The target was the energy transducer TonB from Acinetobacter, with the sequence: MLKNLIIFTLFFSLIGCATTKNEIFLDRILGLKTKSILYNGKEYNYIDKGGISFNPWLQLPTIKYDHTLLGNKSSSLIALILIDTEGKVEKVEIVKSSGFTEIDNATIEQVVNTAKSKVWTIKGKPIRFATYQKFVFYPF

The starting design was a 64-residue minibinder: MEQYALIFQLSPDDLDGKKGTLRLPKDFPKEELEKILEYRKKNDPDFENFKKLYEKVYDEYYGN

Backbone model:
């Protein structure tokens, strides 16, 4: 009786400690502060302080562009990327345009098509996550 | 001809990107990163800040 209970408890504890390679546990990171934003009635968390170097990406966005659109100067855009509870990019909001509609639109499309995030959790529950990303384009 | 954007992860309190974290794909061509360095050296008044990020990334991705 007692041996079976101990074995079950140990087995349950081992399963409970197992993590997927695709998960990040926000509540276990010391010194991390998060805040939230509301977008279309949904709450998205973002890292306010601490853990800023923590890489959210399983698959980094790959942004290809025609550099001849730029003439002879670099440009950049800033996007707020909204990520659902499964690590899929749900929305890309342009915060600061590159100044070129074609580059802005290509960036949105390619982020949605090529990027995948880790699943972020708080107390074992997947969360929606937001991240600010800057994309820099060179004229070569 | 295809080019690849550089990506910086930003903090919400520094959207100008001065404190951002440069993210590169694993196989980003070293030659392309070096071209970007030379361009920014010529054209970027804040080049010293980018150089620090470049050197850190270079060591992490291509380091000897």
């Amino acid at each position: 009786m007692l041996k079976n209970l101990i074995i079950f408890t140990l087995f349950f504890s081992l399963i409970g400690c197992a993590t997927t390679k695709n998960e990040i546990f926000l509540d276990r990171i010391l010194g991390l502060k998060t805040k939230s934003i509301l977008y279309n009635g949904k709450e998205y968390n973002y890292i306010d302080k601490g853990g800023i170097s923590f890489n959210p990406w399983l698959q980094l966005p790959t942004i290809k562009y025609d550099h001849t659109l730029l003439g002879n100067k670099s440009s950049s855009l800033i996007a707020l990327i909204l990520i659902d509870t499964e690590g899929k990019v749900e929305k890309v909001e342009i915060v600061k345009s590159s100044g070129f509609t074609e580059i802005d639109n290509a960036t949105i499309e390619q982020v949605v098509n090529t990027a995948k995030s880790k699943v972020w959790t708080i107390k074992g529950k997947p969360i929606r996550f937001a991240t600010y990303q800057k994309f820099v384009f060179y004229p070569f | 001809m295809e080019q690849y954007a550089l990506i910086f992860q930003l903090s919400p309190d520094d959207l100008d990107g001065k404190k951002g974290t440069l993210r590169l794909p694993k196989d980003f061509p070293k030659e392309e990163l070096e071209k970007i360095l030379e361009y920014r050296k010529k054209n970027d008044p804040d080049f010293e800040n980018f150089k620090k990020l470049y050197e850190k990334v270079y060591d992490e991705y291509y380091g000897n």

The site centred on two target strands, K64 to D66 and T131 to F137, and the loops around them. The binder's first strand and the loop after it paired with the backbone of target I63 and Y65, while its second strand ran along target Y132 to V136. Binder Q9 and R23 reached the target loop around F54, and the binder's first helix lay against target Y138 to F140. Nothing was tested in an assay; all structures and effects on binding were model predictions.

## Variant 1: E2L

E2L, in the binder's first strand, had a neutral predicted effect. The glutamate had formed a salt bridge with target K64, whereas leucine rested against target K64 and Y65 with no charge pairing. Either the salt bridge contributed little or the new nonpolar contact made up for it. The starting design remained the running best.

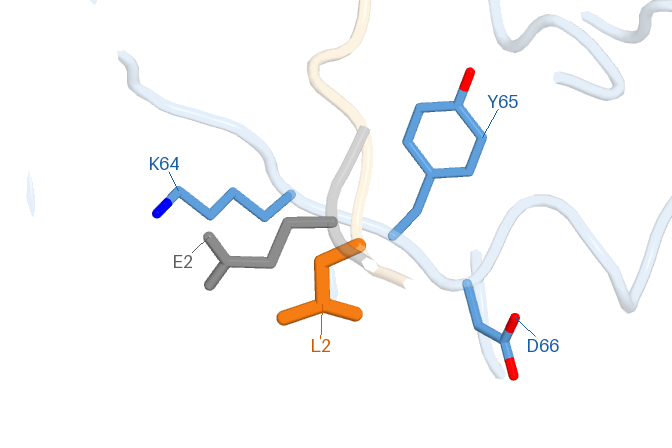
E2L beside target K64, Y65 and D66, with the old side chain in gray, the new one in orange and target residues in blue. Dashes in these pictures mark polar contacts in a single prediction; the description keeps to bonds found in a majority of the models.

## Variant 2: D16E

The loop edit D16E performed about as well as the running best in silico and was not kept. Both residues hydrogen-bonded to target K134 through their own backbone, which probably explains why a longer acidic side chain mattered so little. Binder P12 also came into contact with target D48, to no evident benefit.

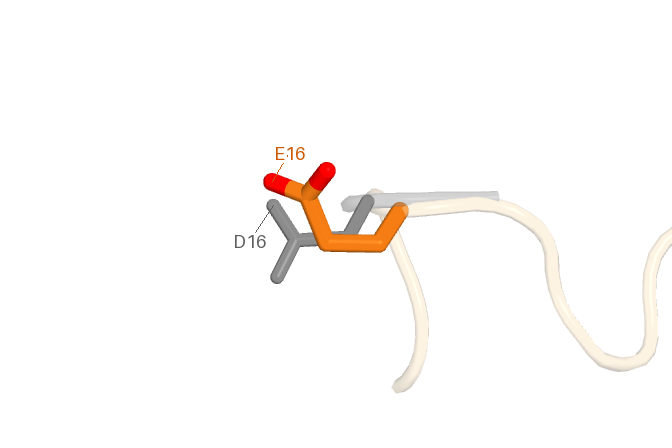
D16E, with no target residue near enough to be drawn.

## Variant 3: Y4F

With Y4F in the first strand, the design was about as likely to bind, by the model. Phenylalanine lay against target T62 and K64 just as tyrosine had, suggesting that this contact did not depend on the hydroxyl group. Y4 was retained.

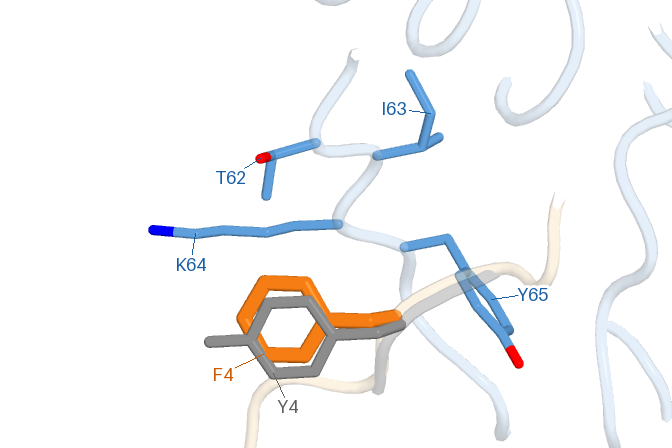
Y4F alongside target T62, I63, K64 and Y65.

## Variant 4: E2Q

E2Q left predicted binding essentially unchanged and was not adopted. The neutral amide gave up the salt bridge and only grazed target K64, Y65 and D66. Elsewhere, binder P12 met target D48, while hydrogen bonds from binder D16 to target K134 and from binder R23 to target F54 disappeared. Since glutamine offered little in place of the salt bridge, that charge pair appeared dispensable.

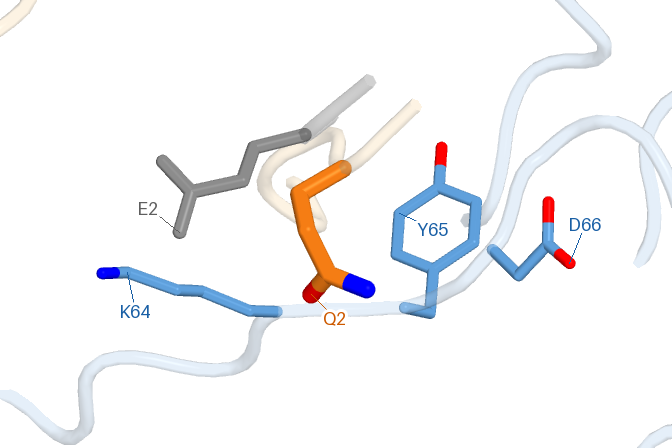
E2Q near target K64, Y65 and D66.

## Variant 5: F8A

The predicted effect of F8A, in the second strand, was neutral. Removing the ring ended its contact with target V136, but the backbone hydrogen bond with target K134 survived. Binder P12 gained contact with target D48, binder D16 lost its bond to target K134, and binder P25 parted from target L60. Position 8 seemed to contribute mainly through strand pairing, which alanine could also provide. The running best kept F8.

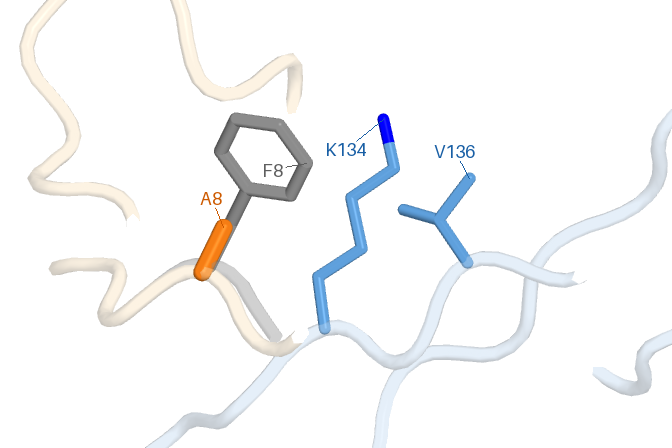
F8A with target K134 and V136.

## Variant 6: E2Y

The E2Y variant was expected to be neither a stronger nor a weaker binder. Tyrosine replaced the salt bridge with contact along target K64, Y65 and D66, and binder R23 gained a hydrogen bond to the backbone of target I52. Acidic, aliphatic, amide and aromatic side chains had now fared alike, suggesting little chemical preference at this strand position. E2 stayed.

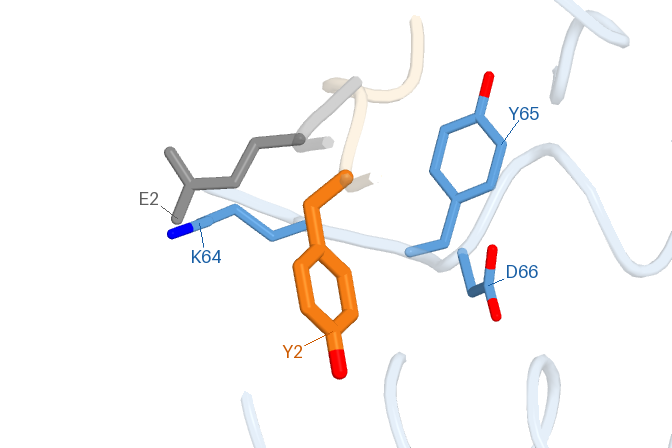
E2Y next to target K64, Y65 and D66.

## Variant 7: Y39N

Y39N, in the first helix, underperformed in silico and was discarded. Tyrosine had lain against target S74, Y138, P139 and F140 and hydrogen-bonded to the S74 backbone; asparagine made no lasting contact with the target. Binder I36 also lost touch with target F140, and a new contact between binder D13 and target K49 did not compensate. The small polar side chain was probably unable to cover this patch of aromatic and proline rings.

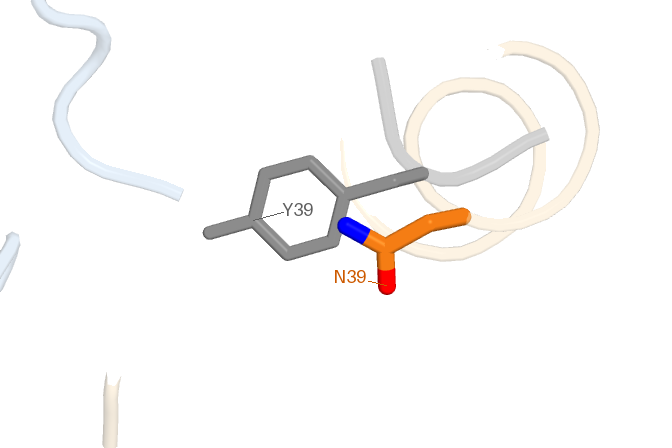
Y39N, with the old binder overlaid on the new pose and no target residue close enough to be drawn.

## Variant 8: Q9R

Q9R, in the second strand, made the design less likely to bind, by the model. Glutamine had hydrogen-bonded to the backbone of target I52 and F54 while touching target P56 and Q133. Arginine bonded to the backbone of target G50 instead and lay against target I52 and Q133. Farther away, binder Q3 lost its bond to target F140 and binder A5 its packing against target I63. The longer, charged side chain apparently fitted this target loop less well than the amide, and Q9 was retained.

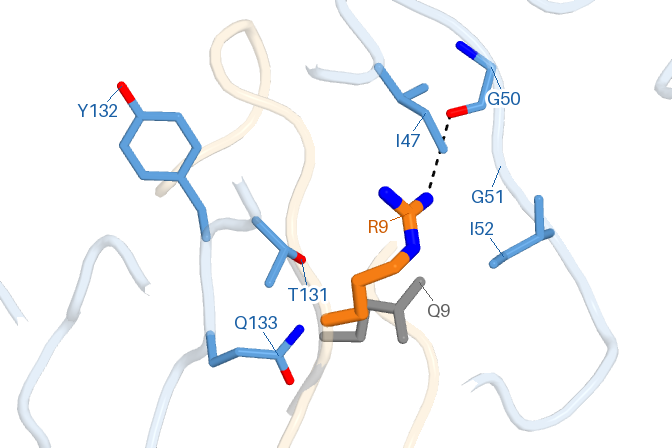
Q9R among target residues including G50, G51, I52 and Q133.

## Variant 9: L37Y

L37Y, in the first helix, outperformed the starting design in silico and became the running best. Neither leucine nor tyrosine made a persistent contact with the target. Binder T21 and R23, however, gained hydrogen bonds to the backbone of target I52. The larger ring may have altered packing within the binder and so positioned their loop, but no direct contact explained the result.

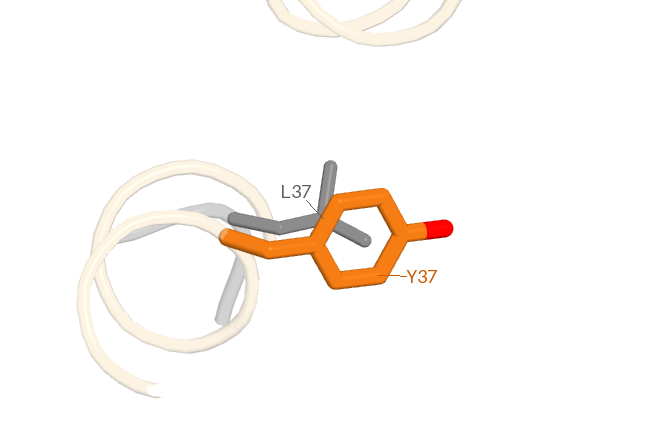
L37Y, with no target residue near enough to be shown.

## Variant 10: G20A

Adding the loop edit G20A to the L37Y design had a positive predicted effect. Glycine and alanine each only brushed target I52, so the contacts did not account for the gain. Alanine allows fewer backbone conformations than glycine and may have steadied the loop bearing binder T21 and R23. The running best became G20A/L37Y.

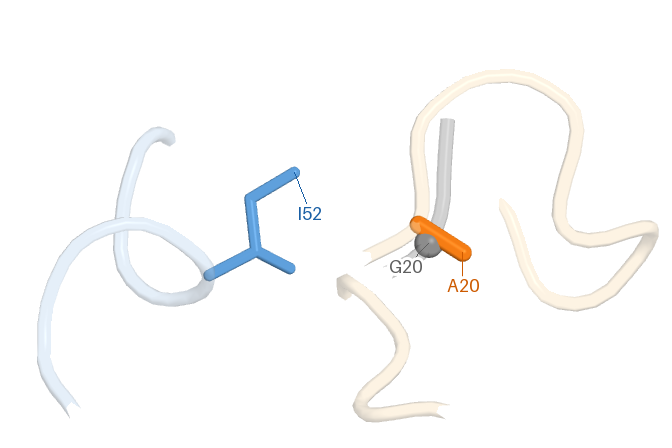
G20A beside target I52.

## Variant 11: L15W

With the loop edit L15W, the design was expected to be a weaker binder. Leucine had touched target Y132, and tryptophan extended that contact to target I78 and V95. Meanwhile, binder Q9 exchanged a hydrogen bond to the backbone of target G51 for one to target I52. The contacts gave no clear cause, although the bulky, rigid indole may have been hard to accommodate without shifting the loop. The edit was dropped.

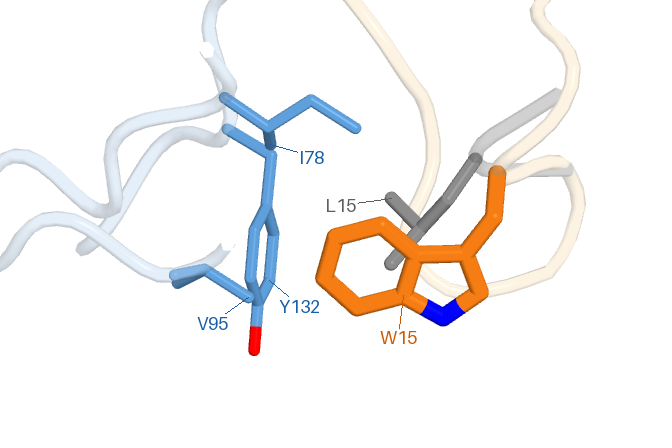
L15W with target I78, V95 and Y132.

## Variant 12: M1N

M1N, at the binder's N-terminus, made binding more likely, by the model. Methionine had made only glancing contact with target Y65, D66 and H67. Asparagine formed a backbone-to-backbone hydrogen bond with target H67 and settled against target T68, in effect prolonging the pairing of the first strand. Because the new bond involved the main chain, the side chain probably helped by favoring a suitable local conformation. M1N/G20A/L37Y was carried forward.

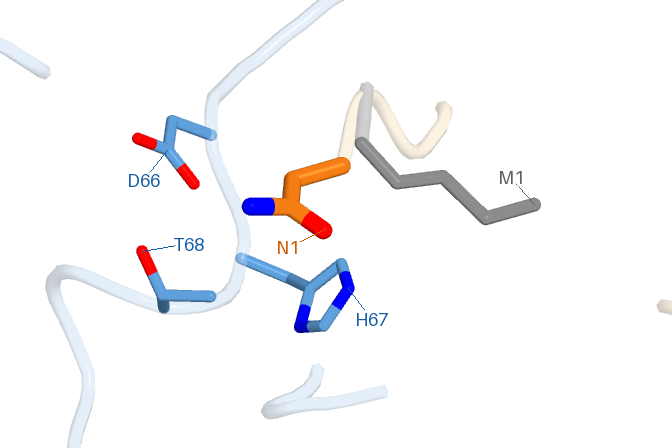
M1N near target D66, H67 and T68.

## Variant 13: Q9Y

The predicted effect of Q9Y was strongly negative. In the running best, glutamine hydrogen-bonded to the backbone of target G51, I52 and F54. Tyrosine bonded instead to target N55 and W57 and lay against target P56, W57, L60 and Q133. Binder R23 also traded its bonds to the backbone of target I52 and F54 for one to target S53.

Together with Q9R, this suggested that the target loop required a compact amide, able both to donate and to accept hydrogen bonds, and that other contacts from larger residues were a poor substitute. Q9 was kept.

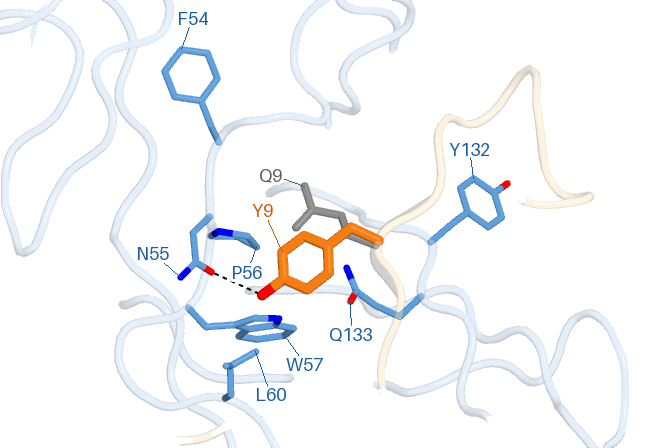
Q9Y among target residues including F54, N55, P56, W57, L60 and Q133.

## Variant 14: L6Y

L6Y, in the second strand, underperformed the running best in silico and was not kept. Like leucine, tyrosine paired with the backbone of target V136 and contacted target Y138. The losses lay elsewhere: binder T21 no longer bonded to target I52, and binder R23 lost its bond to target F54 and its contact with target L60. The larger side chain may have shifted how the binder sat, loosening that loop.

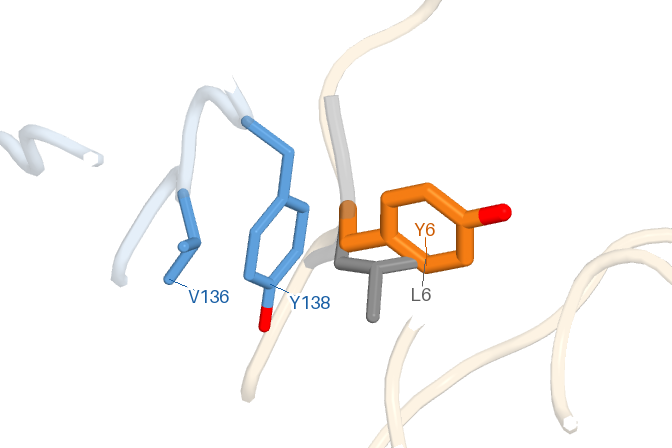
L6Y against target V136 and Y138.

## Variant 15: E32R

E32R, in the first helix, was expected to give a stronger binder. Glutamate had made no stable contact with the target, whereas arginine hydrogen-bonded to target Y65 and the backbone of target F140. Binder Q3 gave up its own bond to that backbone. The gain plausibly came from tying the helix to these target residues, and perhaps also from removing a negative charge near the end of the modelled target chain. The running best became M1N/G20A/E32R/L37Y.

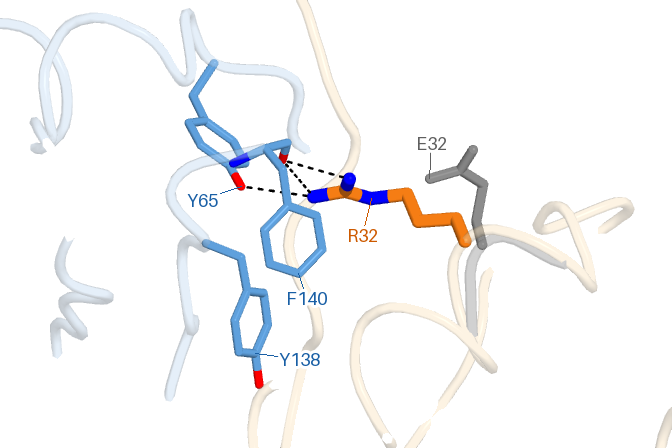
E32R with target Y65, Y138 and F140.

## Variant 16: Y39F

Y39F had no appreciable predicted effect. Phenylalanine lost the hydrogen bond and contact with target S74 but still covered target Y138, P139 and F140. Set against Y39N in the starting design, this implied that the ring supplied most of what this helix position contributed and that the hydroxyl was optional. Y39 remained in place.

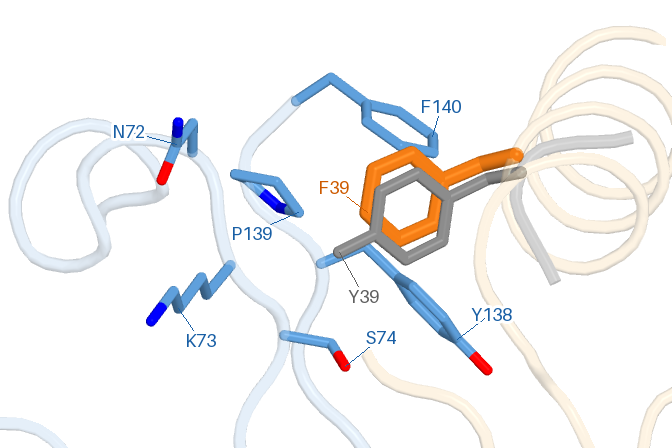
Y39F near target residues including S74, Y138, P139 and F140.

## Variant 17: L15M

The L15M variant was on a par with the running best in silico and was not adopted. Methionine preserved the contact with target Y132 and added target I78, while binder P12 reached target D48. A flexible chain close to leucine in size thus seemed acceptable where tryptophan had not been, though in neither case did wider contact bring a predicted gain.

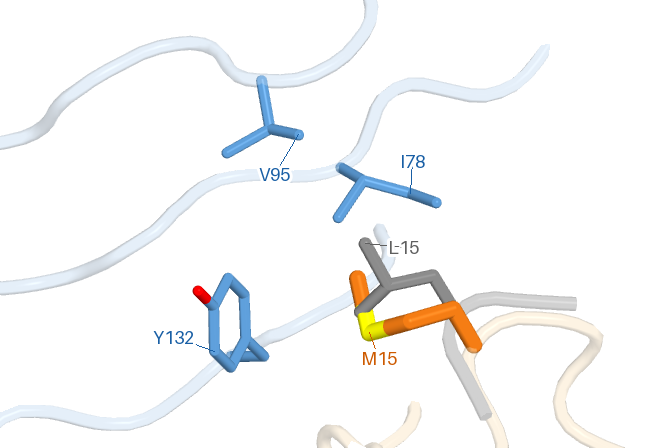
L15M beside target I78, V95 and Y132.

## Variant 18: R32Y

R32Y left the design about equally likely to bind, by the model. Tyrosine reproduced the hydrogen bonds to target Y65 and the backbone of target F140, and also rested against F140. A positive charge therefore appeared unnecessary; what arginine and tyrosine shared was long reach, a hydrogen-bond donor and no negative charge. R32 was retained.

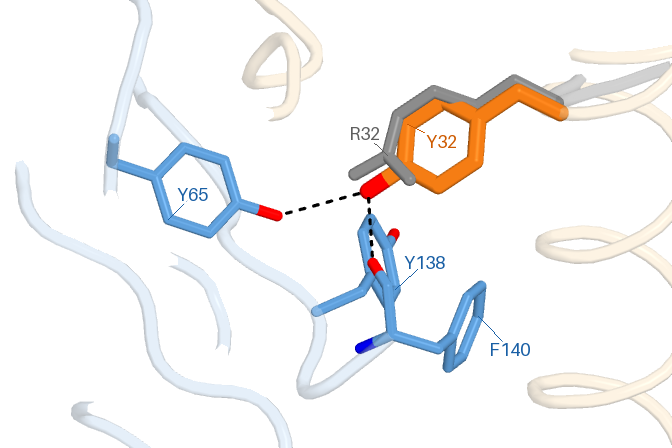
R32Y alongside target Y65, Y138 and F140.

## The final design

The best design overall was M1N/G20A/E32R/L37Y: NEQYALIFQLSPDDLDGKKATLRLPKDFPKERLEKIYEYRKKNDPDFENFKKLYEKVYDEYYGN

It outperformed the starting design in silico by a large margin, and its interface was predicted with confidence.

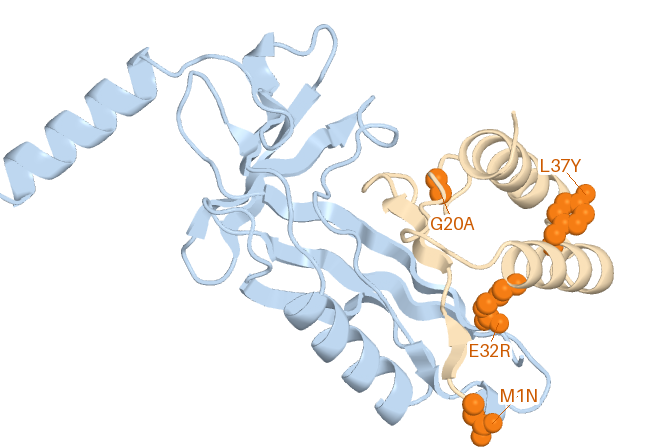
The whole final complex, with the target in pale blue, the binder in pale orange and the side chains of M1N/G20A/E32R/L37Y as orange spheres.

## What the target wants from a binder

The predictions favored a binder built on backbone pairing, with binder N1, Q3 and A5 bonded to target H67, Y65 and I63, and binder L6, F8 and L10 bonded to target V136, K134 and Y132. Binder A5, I7, L10 and I36 supplied nonpolar contacts, and binder R40 bonded to target Y138, although none of these was varied.

Among binder side chains, the model favored glutamine at position 9, which held the backbone of the target loop around I52 and F54 together with binder T21 and R23. It also favored an aromatic ring at binder position 39 against target Y138 to F140, a long hydrogen-bond donor such as arginine or tyrosine at position 32, and asparagine over methionine at position 1. Alanine at binder position 20 and tyrosine at 37 each improved predicted binding, probably indirectly. Binder positions 2, 4, 8 and 16 tolerated the edits tried without benefiting from them.

The predictions disfavored arginine and especially tyrosine at binder position 9, a small polar residue at 39, and bulky aromatics in place of the leucines at 6 and 15. Touching more of the target was not enough in itself: the model preferred designs that preserved the hydrogen bonds to the target loop and the cover over its terminal rings, and that added hydrogen bonds to the target's backbone.